# Mutating a minibinder against a tRNA methyltransferase

The target is tRNA (cytidine(34)-2'-O)-methyltransferase.

Target sequence: MFHVILFQPEIPPNTGNVIRLCANSGCHLHLIEPLGFDMDDKRLRRAGLDYHEYATLKRHADLASCLESLGHPRLFAFTTKGSRPFHDASFAEGDAFLFGPESRGLPAEVLDALPDGHRLRLPMREGCRSLNLSNTVAVAVYEGWRQLGFK

Starting binder sequence: MTPAERRVRRRRRRIANLKAFLGIARYHIRELKKSGADDAPRRVRRLEREYRRRKKERDRLRREDRRAARRHGLSR

Co-folded model of the target and the binder:
Amino acid sequence: MFHVILFQPEIPPNTGNVIRLCANSGCHLHLIEPLGFDMDDKRLRRAGLDYHEYATLKRHADLASCLESLGHPRLFAFTTKGSRPFHDASFAEGDAFLFGPESRGLPAEVLDALPDGHRLRLPMREGCRSLNLSNTVAVAVYEGWRQLGFK
Amino acid sequence: MTPAERRVRRRRRRIANLKAFLGIARYHIRELKKSGADDAPRRVRRLEREYRRRKKERDRLRREDRRAARRHGLSR
């Protein structure tokens, strides 16, 4: 399936929802430190996670170490600053999807390093800004999974 | 949080962001070289220049961080 990478996530309920999403879709979840919360935060556990859902995520000191540990998969950033609609990209098994911290978005250094066509945006109606992190991840994962035939 | 603590946090965040750039850009450059596209040499030269610049800054900031840690008794 896909790797889901949350860069320095800040809001425990959002991360809790993503943990459940990844467990239900077969994605591999990675959290890039520092986190804006402790893993013991009650708000994280109040998403209704069982031990197995929680135990499958991995934490990384930084993005570079994460990517090295994965063997450097293709990396797509989902960002409001992306010039390419996400549905125009073709995804493959083992691709990595990167999402920024809720209040700051992904740093310019991360975005500037990516290949052309790897900065993806979700289309929005005019006057709308962005979706909640967990909703954005869900939309990205299900489009990628649709492309794989939901297998 | 004190002004000194805010400076340390900002520096470490910048170090992390620069490290992320270096990690991603190294593989981006490799893929460009393999692509054979007509504009690949130009793009590689630009990315290699940016890579060297950011690596120099990351290394400088890491030295500053180690120096500050010694002055304040901080370890890592």

Every structure and change in binding here is a computer prediction, not a laboratory measurement.

## Round 1: F21K+Y27L

On the binder's first helix, Phe21 rests against target Glu109, Asp112 and Ala113, and Tyr27 against target His72. Would F21K+Y27L outcompete the starting design, our first baseline?

No, it is predicted to lose badly. The variant cannot be placed reliably on the target. A flexible lysine may be a poor substitute for a flat ring, even beside acidic residues, but either mutation could be responsible.

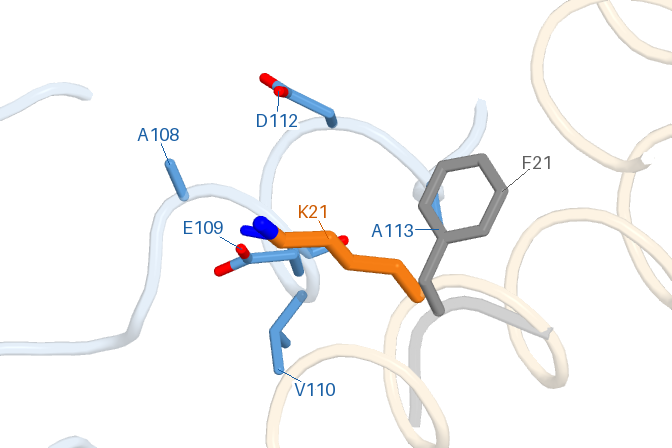
F21K overlaid on the baseline pose, with the old side chain gray, the new orange, and target residues including Glu109, Asp112 and Ala113 blue. Throughout, dashed lines are the polar contacts of just the one model drawn; the text counts only contacts that most of the models share.

## Round 2: R13V+H28Q

On the same helix, Arg13 lies against the like-charged target Arg104, while His28 touches target Pro115 and hydrogen-bonds to the target backbone at Ala113. Would R13V+H28Q bind more weakly or more strongly?

Much more weakly, the prediction says. Gln28 keeps histidine's contacts, but Val13 only grazes the target, and binder Lys19 and Ile24 lose some packing. Valine may suit this polar spot poorly, though its effect is not isolated.

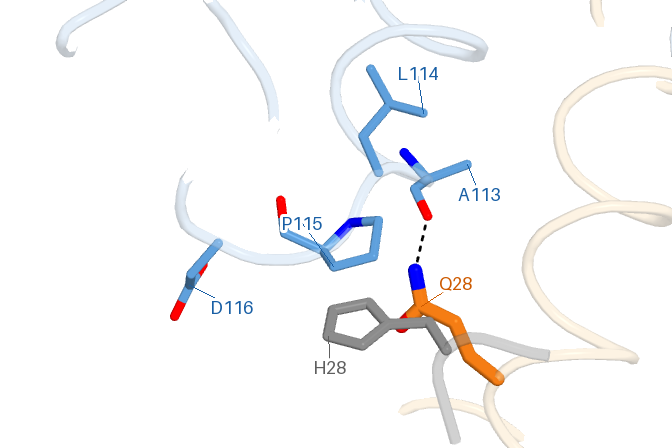
H28Q beside target Ala113 and Pro115.

## Round 3: R13E+H28A

Take the same binder pair, Arg13 by target Arg104 and His28 by target Ala113 and Pro115. Does R13E+H28A hurt or help binding?

It hurts predicted binding severely, and no dependable bound arrangement emerges. Glutamate could in principle attract the target's arginine, but there are no contacts to explain the result.

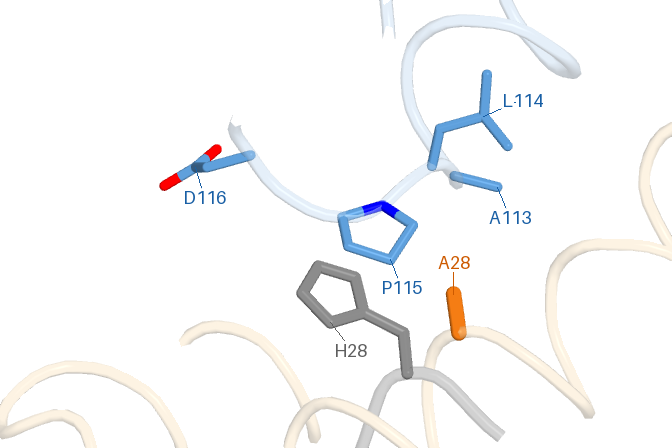
H28A with target Ala113, Leu114 and Pro115.

## Round 4: K19R+H28Y

Binder Lys19 forms a salt bridge with target Asp62 and touches Ala64, while binder His28 meets target Ala113 and Pro115. Would K19R+H28Y beat the baseline to the target?

No, it is expected to lose. Arg19 keeps the bridge, but Tyr28 lacks the backbone hydrogen bond. Binder Ile24 also loses target Leu75 and Leu114, and binder Arg43 loses target Asp116, suggesting that the larger side chains disturb the fit.

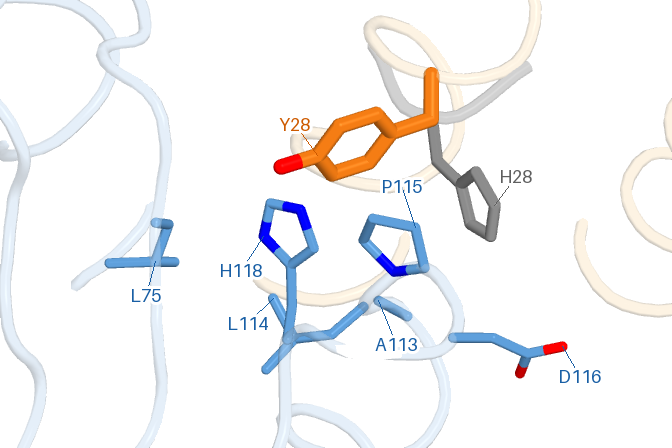
H28Y among target Leu75, Ala113, Pro115 and Asp116.

## Round 5: R13Q+Y27Q

Binder Arg13 still presses against target Arg104, and binder Tyr27 against target His72. Would R13Q+Y27Q weaken binding or strengthen it?

It strengthens predicted binding, and both mutations enter the baseline. Gln13 hydrogen-bonds to target Gln8, and Gln27 keeps the His72 contact. Trading charge repulsion for a hydrogen bond is a plausible reason, although neither mutation is tested alone.

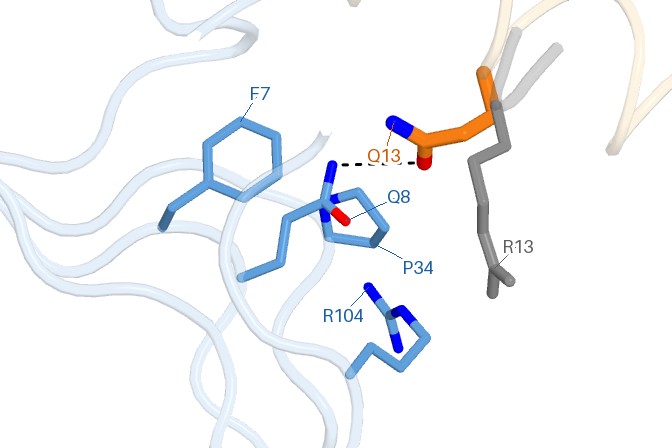
R13Q near target Gln8, Pro34 and Arg104.

## Round 6: N17F+F21N

Binder Asn17 sits on target Pro107 and Glu109, one helical turn from where Phe21 covers target Glu109, Asp112 and Ala113. Does swapping them, N17F+F21N, help or hurt?

It is predicted to hurt greatly, leaving no trustworthy docking position. The composition is unchanged, so where the ring sits seems to matter.

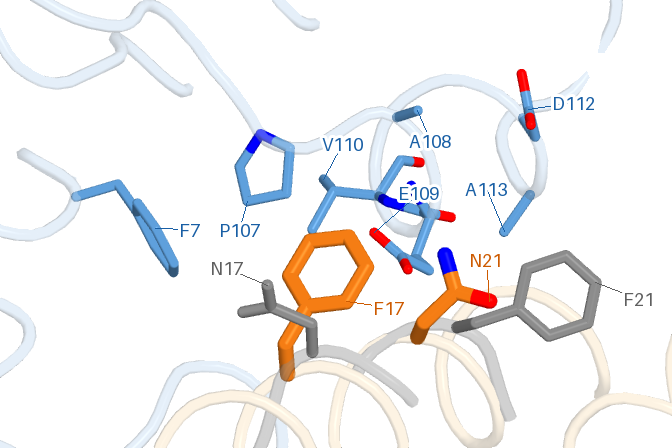
N17F+F21N overlaid on the baseline pose, with target Pro107, Glu109 and Ala113.

## Round 7: G23N+R54M

Binder Gly23 just brushes target His72, and Arg54, on the binder's second helix, forms a salt bridge with target Asp112. Would G23N+R54M outcompete the baseline?

No, it should lose heavily by this prediction, and its placement is uncertain. Uncharged methionine cannot make the bridge, and asparagine might crowd the space glycine leaves. Either could account for the loss.

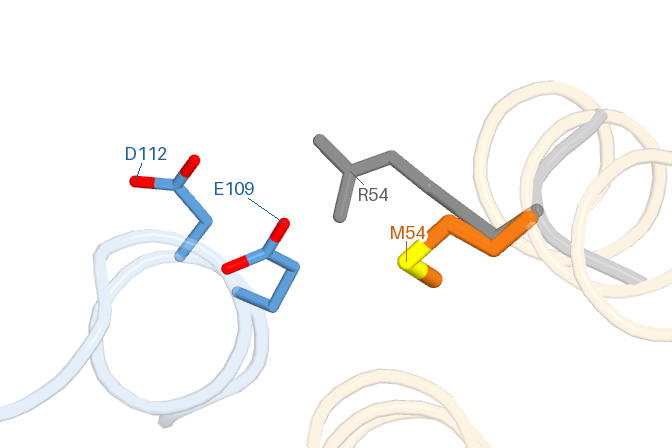
R54M overlaid on the baseline pose, near target Glu109 and Asp112.

## Round 8: H28L+R43Y

Binder His28 contacts target Ala113 and Pro115, and Arg43, on the second helix, pairs with target Asp116. Would H28L+R43Y bind more loosely or more tightly?

Far more loosely, as modelled, with no convincing complex. Leucine's side chain cannot hydrogen-bond and tyrosine has no positive charge, but we cannot tell whether lost bonds or awkward new shapes are to blame.

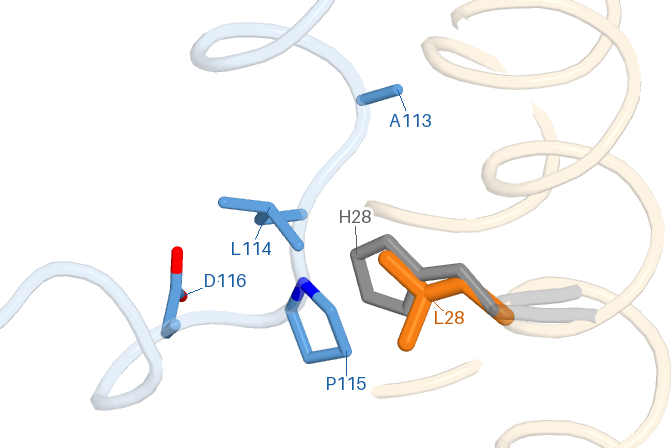
H28L overlaid on the baseline pose, beside target Ala113 and Pro115.

## Round 9: A20L+Q27H

The binder's small Ala20 sits against target Leu63, and its Gln27 against target His72. Does A20L+Q27H harm binding or improve it?

The predicted harm is large. His27 keeps its partner and Leu20 adds target Phe7 and Val110, yet binder Gln13 loses its hydrogen bond and binder Ile24 leaves target Leu67. Extra bulk at position 20 may shift the helix, gaining local contacts at the expense of others.

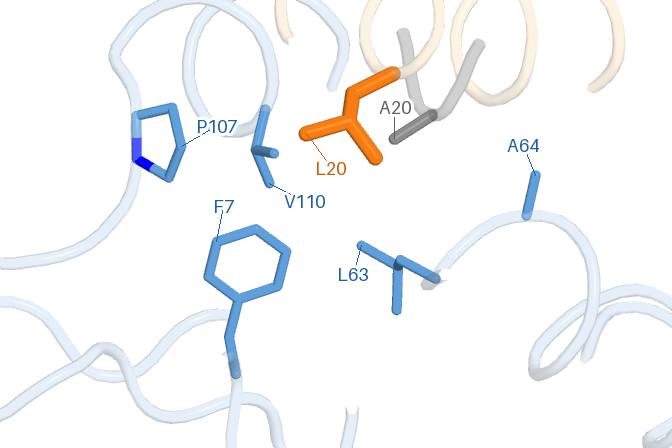
A20L among target Phe7, Leu63 and Val110.

## Round 10: A20M+R43H

Binder Ala20 touches target Leu63, and binder Arg43 bridges to target Asp116. Would A20M+R43H win a contest with the baseline?

No, it is predicted to fall behind. Met20 reaches target Phe7, Pro107 and Val110 as well, but His43 makes no lasting contact and binder Gln13 again loses its hydrogen bond. That recurrence suggests even a flexible side chain crowds position 20.

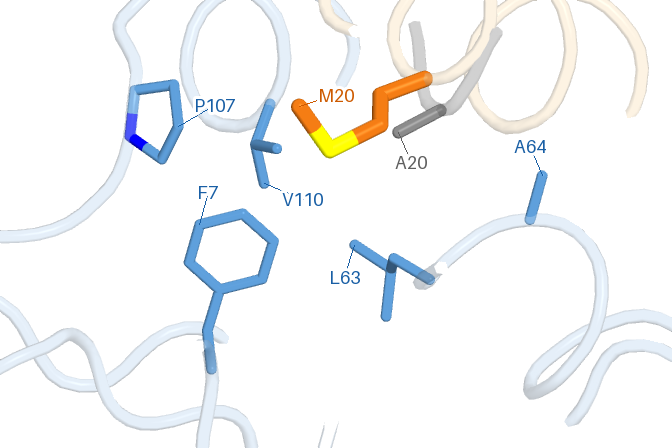
A20M among target Phe7, Leu63, Pro107 and Val110.

## Round 11: K19R+H28A

Return to binder Lys19, on target Asp62 and Ala64, and binder His28, on target Ala113 and Pro115. Would K19R+H28A bind more weakly or more strongly?

Probably neither: predicted binding is roughly equal, and the baseline stays. Arg19 preserves lysine's contacts, while Ala28 has no consistent partner. Unless arginine compensates, His28 appears dispensable, which casts suspicion on R13E in round 3, though the baseline differed then.

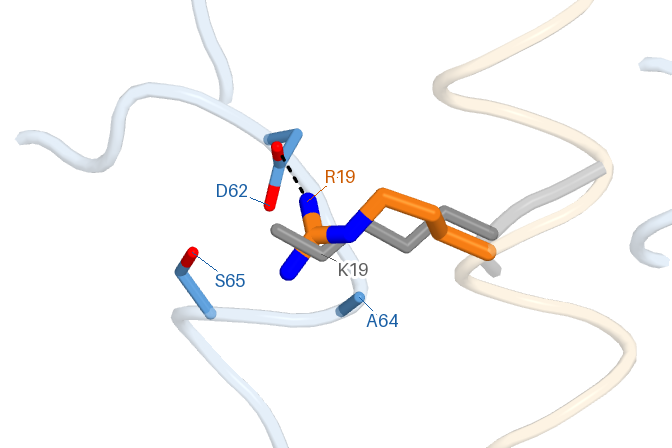
K19R beside target Asp62, Ala64 and Ser65.

## Round 12: A20F+R54A

Binder Ala20 meets target Leu63, and binder Arg54 pairs with target Asp112. Does A20F+R54A hurt or help?

It hurts sharply in the prediction, and the binder finds no clear seat. Crowding at position 20 and removal of the salt bridge are both plausible causes.

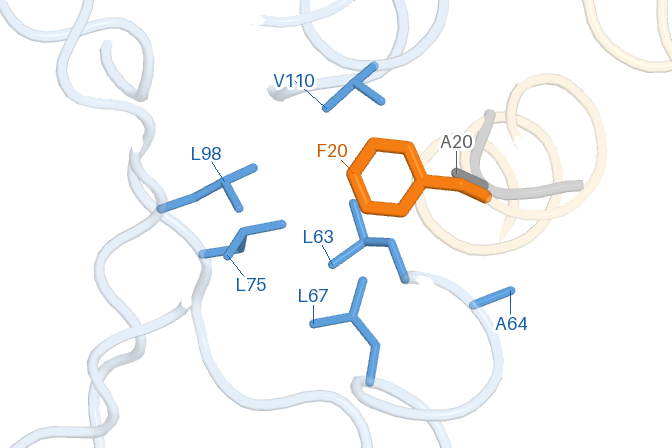
A20F overlaid on the baseline pose, among target Leu63, Leu67 and Val110.

## Round 13: N17W+R43N

Binder Asn17 lies on target Pro107 and Glu109, while binder Arg43 reaches target Asp116. Would N17W+R43N displace the baseline from the target?

No, it is expected to be the weaker competitor. Trp17 keeps both contacts and adds target Phe7, while Asn43 loses the salt bridge. The added contact evidently brings no net benefit, but the cause of the decline remains open.

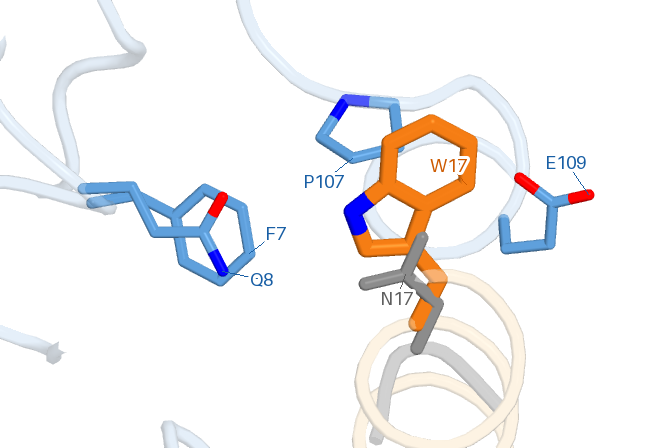
N17W near target Phe7, Pro107 and Glu109.

## Round 14: A16S+R43A

Binder Ala16 scarcely reaches target Asp62, and binder Arg43 has its bridge to target Asp116. Would A16S+R43A weaken or strengthen binding?

Neither, most likely: the predictions are about level, so the baseline stands. Ser16 remains marginal and Ala43 gives up the bridge. That bridge thus looks expendable, which points toward Met20 and Trp17 as the liabilities in rounds 10 and 13.

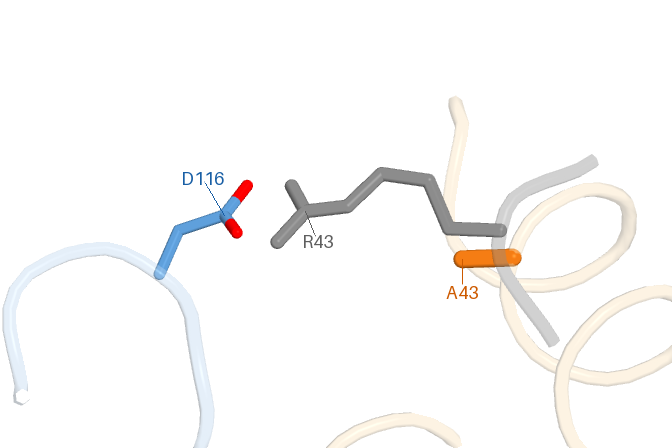
R43A with target Asp116.

## Round 15: A20F+F21M

Binder Ala20 faces target Leu63, and its neighbour Phe21 faces target Glu109, Asp112 and Ala113. Does A20F+F21M help or hinder?

It is computed to hinder binding greatly. Phe20 takes over target Leu67 and Leu75 from binder Ile24, and Met21 misses target Asp112. New hydrogen bonds appear elsewhere, but apparently cannot offset the rearranged hydrophobic packing or the missing ring at 21.

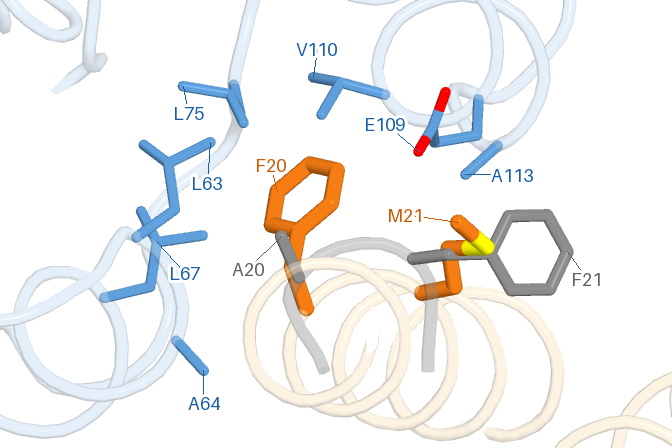
A20F+F21M among target Leu63, Leu67, Leu75, Glu109 and Ala113.

## Round 16: F21L+H28F

Binder Phe21 and His28 both touch target Ala113, the first also meeting Glu109 and Asp112, the second Pro115. Would F21L+H28F outcompete the baseline?

No, it is predicted to trail far behind, without a reliable binding geometry. Hydrophobicity alone may not suffice at 21, or phenylalanine may be too bulky at 28.

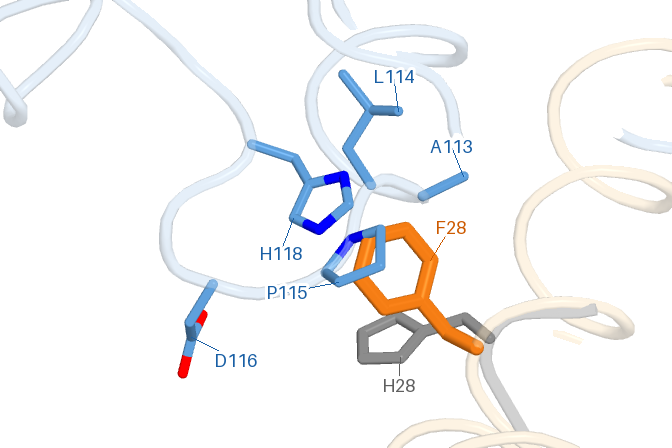
H28F overlaid on the baseline pose, near target Ala113, Pro115 and His118.

## Round 17: Q27L+H28L

Binder Gln27 leans on target His72, and binder His28 on target Ala113 and Pro115. Would Q27L+H28L bind less tightly or more?

Much less tightly, by prediction, and no credible contacts remain to explain why. Every variant with leucine at either position has fared badly, hinting that these sites disfavor it.

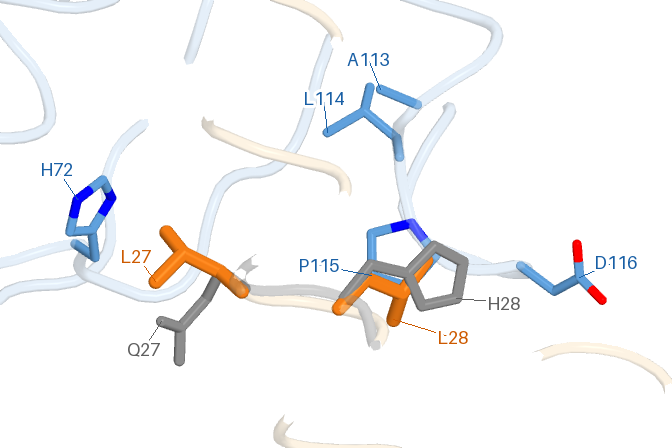
Q27L+H28L overlaid on the baseline pose, with target His72, Ala113 and Pro115.

## Round 18: F21H+R30K

Binder Phe21 covers target Glu109, Asp112 and Ala113, whereas Arg30, further along the helix, has no regular target partner. Does F21H+R30K hurt or help?

It helps predicted binding, and both mutations are kept. His21 retains the ring's contacts and adds a hydrogen bond to the backbone of target Glu109, although binder His28 loses its own to Ala113. Lys30 stays unengaged, so a polar ring suiting this acidic patch is the likelier explanation, though it is not isolated.

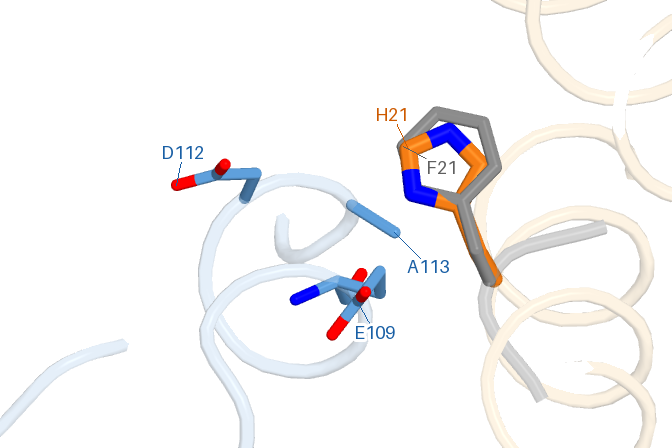
F21H against target Glu109, Asp112 and Ala113.

## What this target wants

The best design carries R13Q+F21H+Y27Q+R30K. It is predicted to bind far better than the start, with a confidently modelled interface.

Final sequence: MTPAERRVRRRRQRIANLKAHLGIARQHIKELKKSGADDAPRRVRRLEREYRRRKKERDRLRREDRRAARRHGLSR

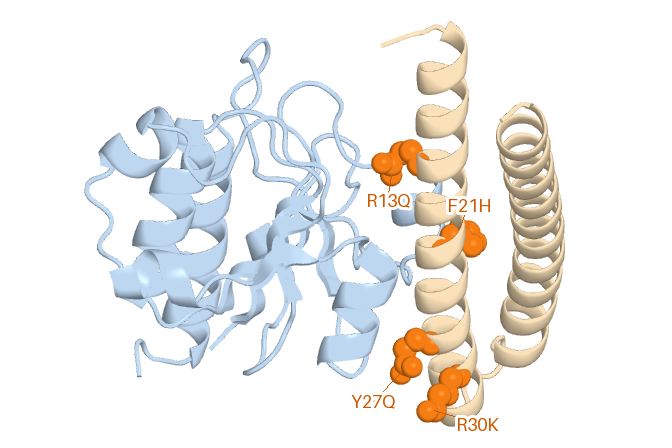
The final complex, target pale blue and binder pale orange, with the mutated side chains as orange spheres.

The predictions favor an interface carried by the binder's first helix, with a small Ala20 against target Leu63 and a hydrophobic Ile24, never mutated here, against target Leu67, Leu75 and Leu114. They favor a flat ring at binder position 21, preferably one that can hydrogen-bond, and neutral polar side chains at 13, 17 and 27. Positive charges at binder positions 14, 19 and 54 meet target Glu109, Asp62 and Asp112, respectively.

Binder positions 28 and 43 appear to tolerate alanine. The predictions argue against bulk at 17 or 20, leucine at 27 or 28, larger rings at 28, valine or a charge at 13, and losing either Arg54 or the ring at 21. Because the mutations all come in pairs, each preference remains an inference.